Interviewer: The target is a GIY-YIG domain-containing protein from Fusobacterium: MKYYVYFLRCEDDSIYIGISRNVEKRFQEHLEKKGAKYTKSHPVTKILFSMACESKSEALKLEYFFKSWTKKQKEKFLQKASEEWGRSLYQRKKWEAKEERKKYKKRIDRFSIL

The starting antibody Fv, numbered sequentially along each chain, is: VH: QVQLVQSGAEVKKPGSSVKVSCKASGGSISKMGFSWVRQAPGQGLEWMGWISTRFWADNYAQKFQGRVIITADESSNTAYMELNSLKSEDTAVYYCAKDLDDDPSSLASPVEGIMGIWGQGTMVTVSS VL: DIVLTQTPLSLPVSLGDQASISCRSSQSLLGRDGDTYLHWYLQKPGQSPKLLIYKVSNRYSGVPDRFSGSGSGTDFTLKISRVEAEDLGVYFCSQSFNVRVPTFGAGTKLELK

Predicted starting complex, target first:
Amino acid sequence: MKYYVYFLRCEDDSIYIGISRNVEKRFQEHLEKKGAKYTKSHPVTKILFSMACESKSEALKLEYFFKSWTKKQKEKFLQKASEEWGRSLYQRKKWEAKEERKKYKKRIDRFSIL
Amino acid sequence: QVQLVQSGAEVKKPGSSVKVSCKASGGSISKMGFSWVRQAPGQGLEWMGWISTRFWADNYAQKFQGRVIITADESSNTAYMELNSLKSEDTAVYYCAKDLDDDPSSLASPVEGIMGIWGQGTMVTVSS
Amino acid sequence: DIVLTQTPLSLPVSLGDQASISCRSSQSLLGRDGDTYLHWYLQKPGQSPKLLIYKVSNRYSGVPDRFSGSGSGTDFTLKISRVEAEDLGVYFCSQSFNVRVPTFGAGTKLELK
């Protein structure tokens, strides 16, 4: 089972960063204020970004790295990832639609922007 | 296998700027993290900043904030450090260093601040 | 900033001696991932620094096994079991626990008596 590092938007416009094996389930826990201490007092609104990791150790290293960033650095990263990931996903979906007329193959990408 | 070759020595006047280059071979800089470290004559090592091209991020030591710009040019496979408003105390050897990559197959390795491969250094002398 | 204090600043030796260099950190260098972010570099005369040991005790590629690192928390040691001429130079400890502000110790000069 893979670990993910993820970014959440909070109502006060802050960004929360965490790791989980199931980002969607963890996000629901945050919405119900059953997540982290920070998100109990800073309600979450949406998932900004998630990224699959090879191990828990990799996820913890990335969490620490991203948490060391200023908010400006986090926002710059999210914008760049959205641009690069969005273009890559669009081309992949266009290719998959073309291949679907012949046969079908689908794979969830490592990087996702929700 | 990655090698870093830096630009040659420079002599500068106070108030001017210097831009040191660091050309990589044996790998693409788009997958590398780089630090810049300087050493004044007879002194220890001083970290200046790093760049991570993979994550579109950079960071600078507070001492250099506003005077240093670290960049990378993927087309020339070269990293750069520019130091502005030079003073005599900026006289030092300037090193570029590649961050250690524990898992080269990983798409998401962060900068860990462990300088595994170093350039040969560039002497910058600031004098009247 | 995290301060690293090296002792001694100068270490005179004879070839074949065992050498021991201390590095003390102003705070713990243990990360949430279980790794401790204390590293050792050697700068030989006229050369660039070279990585010797990373994360306390891991020898970098090509580093002889006469070099060993140990320690935890705030107190760390680099040992050389039998000093050779190629080991002479300045040893720096470094921390990257705070990746935004990596720092170096002042250095320990290993030199012949």

Designer: All structures and binding changes here are computed predictions, not measurements.

Interviewer: Can I order heavy-chain Ala57→Gly + heavy-chain Glu112→Asp + light-chain Leu30→Val without worrying about losing binding?

Designer: No, predicted binding drops sharply, and the variant has no reliable placement. Originally, heavy-chain Ala57 touches target Trp69, heavy-chain Glu112 forms a salt bridge with target Lys61, and light-chain Leu30 makes no steady contact. Every swap shortens a side chain, but this trial cannot separate their effects.

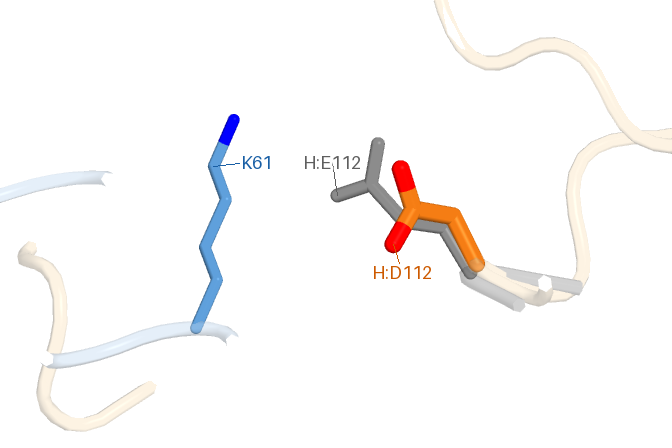
Heavy-chain Glu112→Asp is overlaid on the earlier pose near target Lys61, with the old side chain gray, the new one orange and the target blue. In every panel, a dashed line is a polar contact in that particular model; some don't hold up in repeat predictions, and the text doesn't count them.

Interviewer: Should I expect heavy-chain Val111→Trp to leave binding intact, or change it?

Designer: Expect it roughly intact. Either side chain rests against target Phe65, so the extra bulk seems to add little, even though light-chain Arg100 gains a hydrogen bond to target Gln73. The starting design stays.

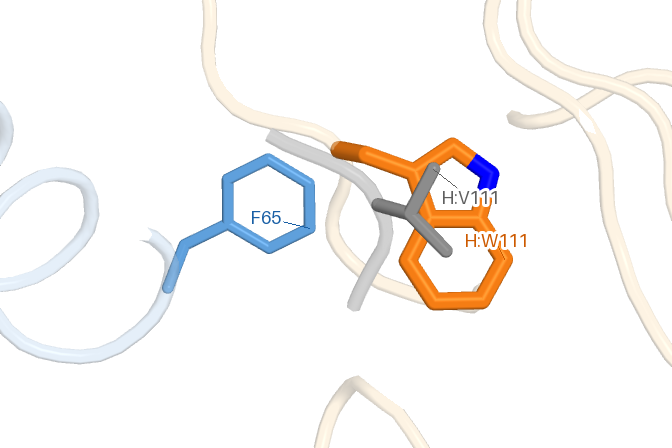
Heavy-chain Val111→Trp is shown beside target Phe65.

Interviewer: Would a heavy-chain Trp56→Tyr variant lose its grip?

Designer: Yes, its predicted grip loosens greatly. This CDR-H2 tryptophan lies against target Phe77, Lys80, Ala81 and Glu84, whereas tyrosine yields no convincing complex. A single ring probably covers too little of that helical surface, so tryptophan stays.

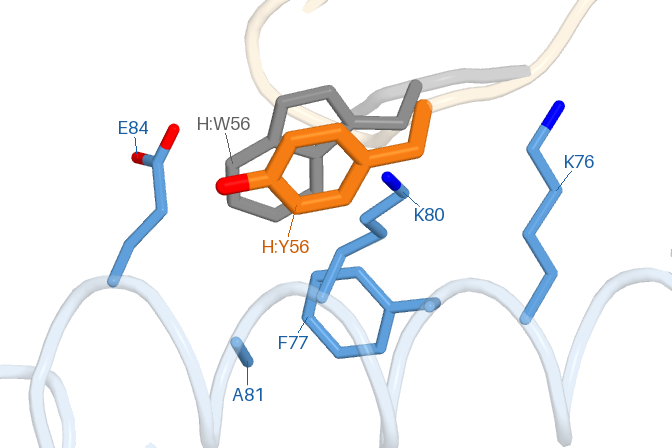
Heavy-chain Trp56→Tyr is shown with target Lys76, Phe77, Lys80, Ala81 and Glu84.

Interviewer: Does heavy-chain Ala57→Val tend to improve or spoil binding?

Designer: It improves predicted binding. Valine keeps alanine's contact with target Trp69 and also reaches target Gln73, suggesting that its branched side chain fills spare room. This becomes the best design so far.

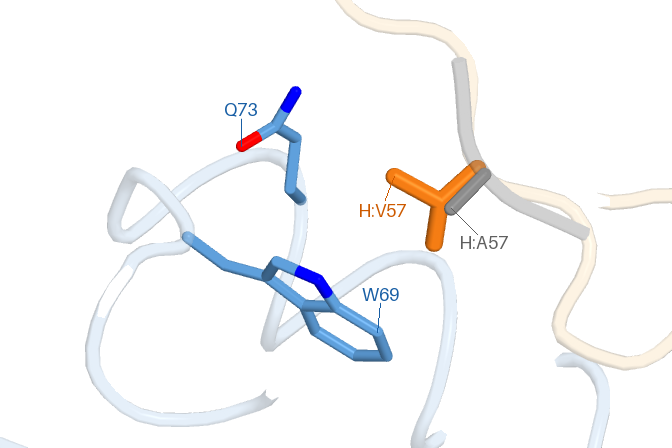
Heavy-chain Ala57→Val is shown with target Trp69 and Gln73.

Interviewer: On that background, can I order heavy-chain Trp56→His without losing binding?

Designer: No, binding is predicted to drop. Tryptophan here spans target Phe77, Lys80, Ala81, Glu84 and Trp85, of which histidine retains only Lys80. As with tyrosine, a smaller, more polar ring seems a poor substitute, and the swap is discarded.

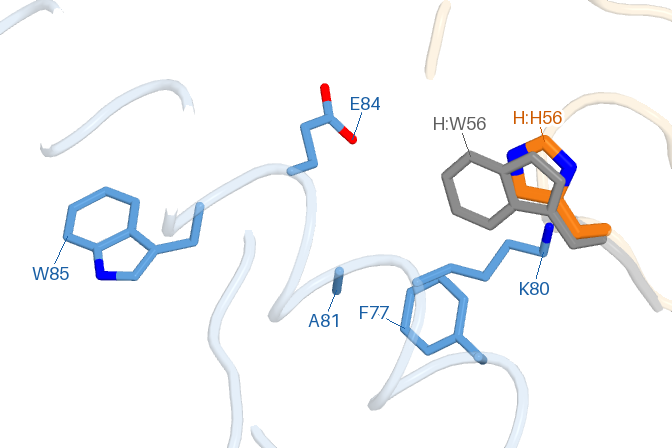
Heavy-chain Trp56→His is shown with target Phe77, Lys80, Ala81, Glu84 and Trp85.

Interviewer: Should I expect heavy-chain Trp50→Tyr to change binding?

Designer: Yes, for the better, according to the prediction. Both rings sit against target Phe65 from CDR-H2, so the contacts do not explain the gain. Tyrosine joins heavy-chain Val57 in the best design so far.

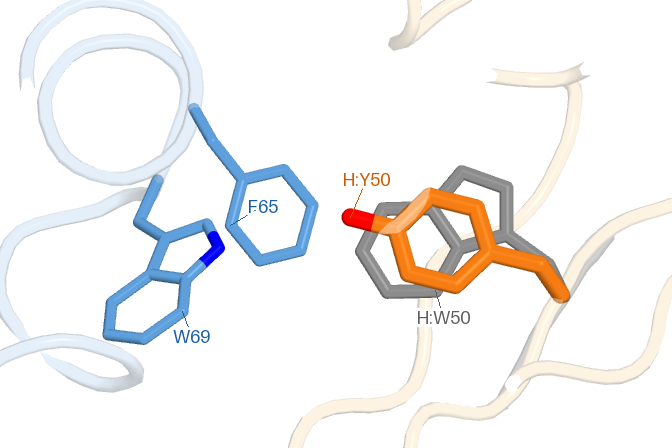
Heavy-chain Trp50→Tyr is shown with target Phe65 and Trp69.

Interviewer: Would heavy-chain Val57→Gly loosen the grip?

Designer: Yes, the modelled grip loosens drastically. Valine touches target Trp69 and Gln73, while the glycine variant finds no dependable pose. Removing the side chain probably costs packing and may make the loop more flexible. Valine stays.

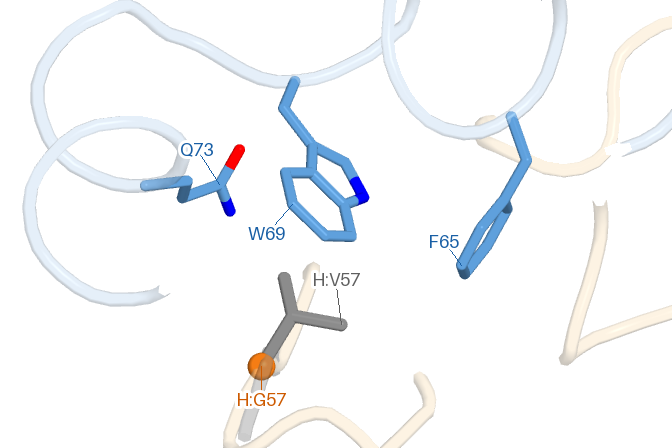
Heavy-chain Val57→Gly is overlaid on the earlier pose near target Phe65, Trp69 and Gln73.

Interviewer: Does heavy-chain Phe55→Met tend to improve or spoil binding?

Designer: It spoils predicted binding and is not kept. This CDR-H2 phenylalanine nestles among target Leu62, Phe65, Phe66, Trp69 and Phe77, and methionine loses Leu62 and Phe77. A flexible chain apparently fills this hydrophobic patch less well than a ring. Elsewhere, heavy-chain Leu107 meets target Arg107, and target Lys61 trades packing with light-chain Asp33 for packing with heavy-chain Glu112.

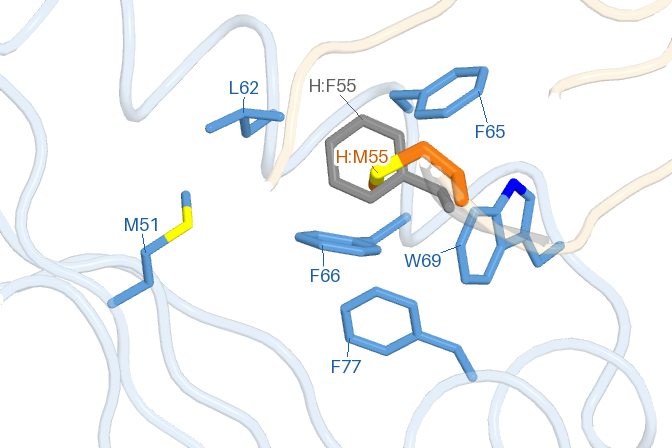
Heavy-chain Phe55→Met is shown with target Met51, Leu62, Phe65, Phe66, Trp69 and Phe77.

Interviewer: Can I order heavy-chain Arg54→Lys + heavy-chain Phe55→Arg + light-chain Arg100→Leu without losing binding?

Designer: No, predicted binding falls steeply, with no trustworthy pose, so none is kept. Beforehand, heavy-chain Arg54 only grazes target Trp85, while light-chain Arg100 touches target Ser68 and hydrogen-bonds to its backbone, which leucine's side chain cannot do. Putting a charge into the hydrophobic patch around heavy-chain Phe55 is another plausible cause, but no swap is isolated.

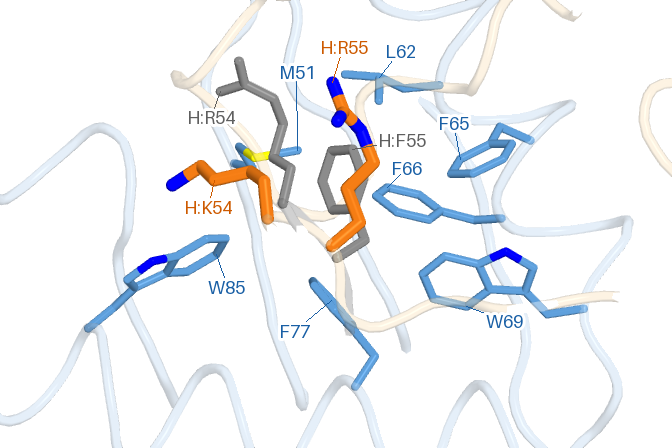
Heavy-chain Phe55→Arg + Arg54→Lys are overlaid on the earlier pose near target Met51, Leu62, Phe65, Phe66, Trp69, Phe77 and Trp85.

Interviewer: Should heavy-chain Val111→Leu leave binding intact, or change it?

Designer: It leaves predicted binding about the same. Leucine meets target Phe65 just as valine and tryptophan do, so this CDR-H3 position seems to tolerate hydrophobic side chains of different sizes. Valine stays.

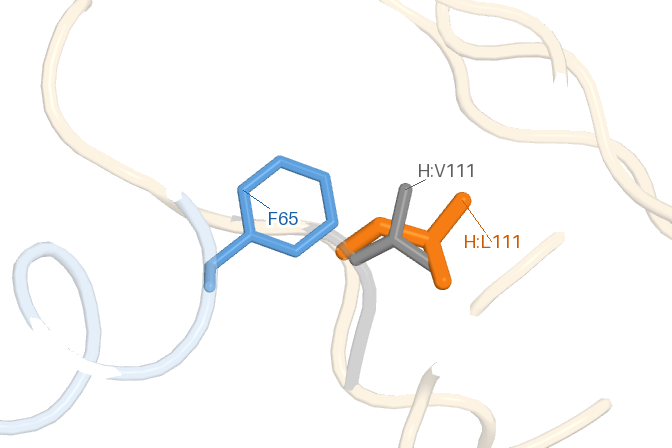
Heavy-chain Val111→Leu is shown beside target Phe65.

Interviewer: Would a light-chain Gly31→Arg variant lose its grip?

Designer: No, its predicted grip tightens, making it the best design so far. Glycine has no steady contact, whereas arginine reaches from CDR-L1 to target Tyr64, whose ring may suit its long chain and flat, charged tip.

The surroundings shift too, which may contribute. Heavy-chain Val57 meets target Phe65, heavy-chain Asn59 hydrogen-bonds to target Gln73, and light-chain Asp33 touches target Leu60. Heavy-chain Glu112 loses its salt bridge to target Lys61, while light-chain Arg32 escapes the like charge of target Lys67.

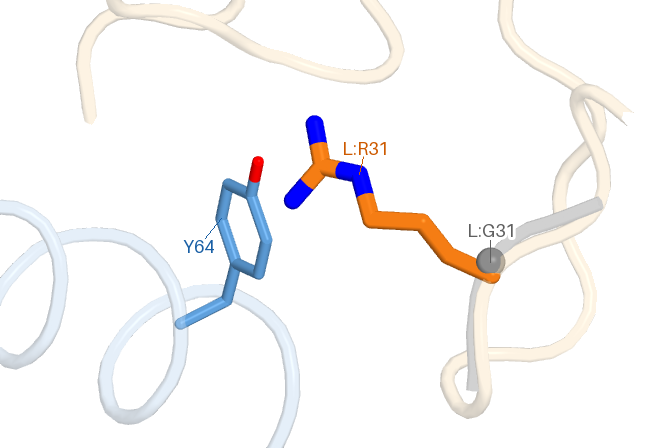
Light-chain Gly31→Arg is shown beside target Tyr64.

Interviewer: Does heavy-chain Pro104→Leu tend to improve or spoil binding?

Designer: It seems to do neither in the prediction. Neither residue steadily engages the target from this CDR-H3 position, and light-chain Val99 loses its packing against target Tyr64 at no evident cost. Proline stays.

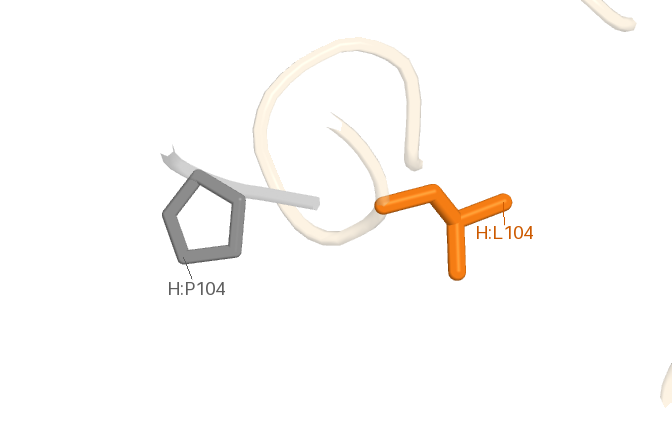
Heavy-chain Pro104→Leu is shown with the old binder overlaid on the new pose and no target residue close enough to draw.

Interviewer: Can I order heavy-chain Ser30→Lys + light-chain Phe97→Lys + light-chain Arg100→Asn without losing binding?

Designer: Yes, binding is predicted to improve, and all three enter the best design so far. Heavy-chain position 30 has no steady contact either way. In CDR-L3, light-chain Lys97 keeps the backbone hydrogen bond to target Tyr64, and light-chain Asn100 keeps the bond to target Ser68's backbone without arginine's packing.

Light-chain Val99 gains a backbone hydrogen bond to target Tyr64, while heavy-chain Asn59 loses its bond to target Gln73. The light-chain loop may sit better, but no single swap can take the credit.

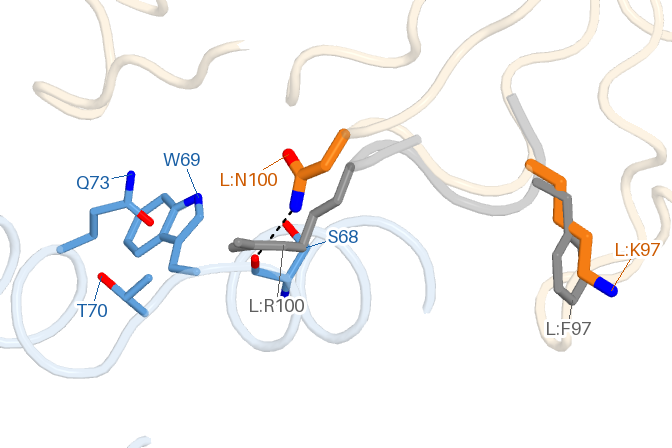
Light-chain Arg100→Asn + Phe97→Lys are shown with target Ser68, Trp69, Thr70 and Gln73.

Interviewer: Should I expect heavy-chain Leu107→Phe to change binding?

Designer: No, expect it to hold about steady. Phenylalanine reaches target Trp85 and Arg107 where leucine has no consistent contact, so added contact need not mean better predicted binding. Leucine stays.

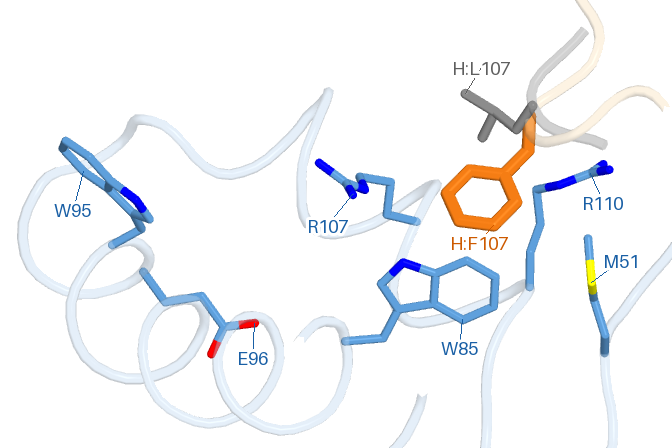
Heavy-chain Leu107→Phe is shown with target Met51, Trp85, Trp95, Glu96, Arg107 and Arg110.

Interviewer: Would heavy-chain Tyr50→Trp + heavy-chain Val57→Gly + light-chain Asn100→Arg loosen the grip?

Designer: Yes, the predicted grip loosens greatly, so none is kept. Heavy-chain Trp50 still meets target Phe65, but heavy-chain Gly57 only brushes target Trp69, where valine contacts target Phe65, Trp69 and Gln73. Light-chain Val99 also loses its backbone bond to target Tyr64.

Light-chain Arg100 adds packing against target Ser68 and a hydrogen bond to target Gln73, and heavy-chain Glu112 regains its salt bridge to target Lys61, but these do not compensate. Glycine is a likely contributor given its earlier effect alone, though the other swaps may share the blame.

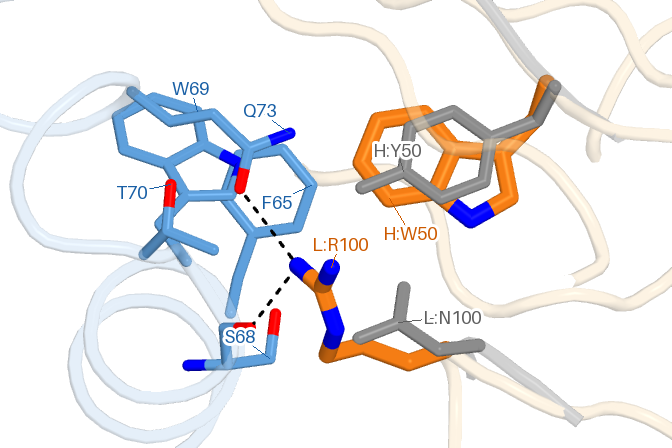
Light-chain Asn100→Arg + heavy-chain Tyr50→Trp are shown with target Phe65, Ser68, Trp69, Thr70 and Gln73.

Interviewer: Which design is best overall?

Designer: The one carrying heavy-chain Ser30→Lys + Trp50→Tyr + Ala57→Val and light-chain Gly31→Arg + Phe97→Lys + Arg100→Asn. It is predicted to bind far better than the start, with a confidently modelled interface.

Its sequence is: VH: QVQLVQSGAEVKKPGSSVKVSCKASGGSIKKMGFSWVRQAPGQGLEWMGYISTRFWVDNYAQKFQGRVIITADESSNTAYMELNSLKSEDTAVYYCAKDLDDDPSSLASPVEGIMGIWGQGTMVTVSS VL: DIVLTQTPLSLPVSLGDQASISCRSSQSLLRRDGDTYLHWYLQKPGQSPKLLIYKVSNRYSGVPDRFSGSGSGTDFTLKISRVEAEDLGVYFCSQSKNVNVPTFGAGTKLELK

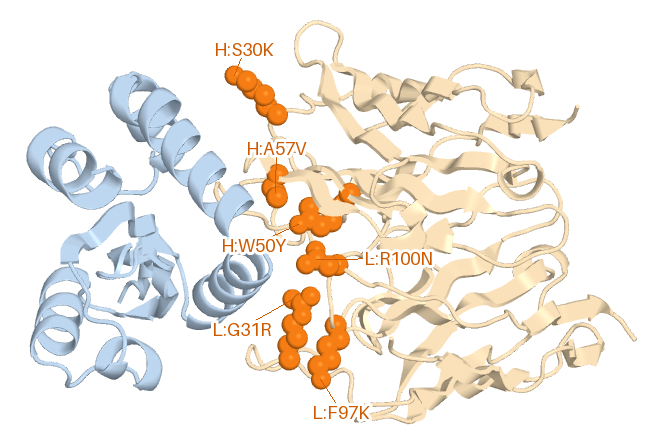
The final complex shows the target in pale blue and the binder in pale orange, with side chains that differ from the start as orange spheres.

Interviewer: What does this target want from a binder?

Designer: The predictions favor hydrophobic packing from CDR-H2. That means heavy-chain Phe55 in the patch around target Phe65, Phe66 and Trp69, the broad ring of heavy-chain Trp56 along the target helix from Phe77 to Trp85, and branched heavy-chain Val57 against target Trp69 and Gln73. Beside target Phe65, heavy-chain position 50 prefers tyrosine to tryptophan, while heavy-chain position 111 accepts valine, leucine or tryptophan.

On the light chain, they favor Arg31 against target Tyr64, with CDR-L3 hydrogen bonds to target Tyr64 and Ser68. Light-chain Arg32 and Asp35 form salt bridges with target Glu63 and Lys61 respectively, though no trial tests their importance.

The predictions argue against glycine at heavy-chain position 57, smaller rings at heavy-chain position 56, and giving up the aromatic ring at heavy-chain position 55.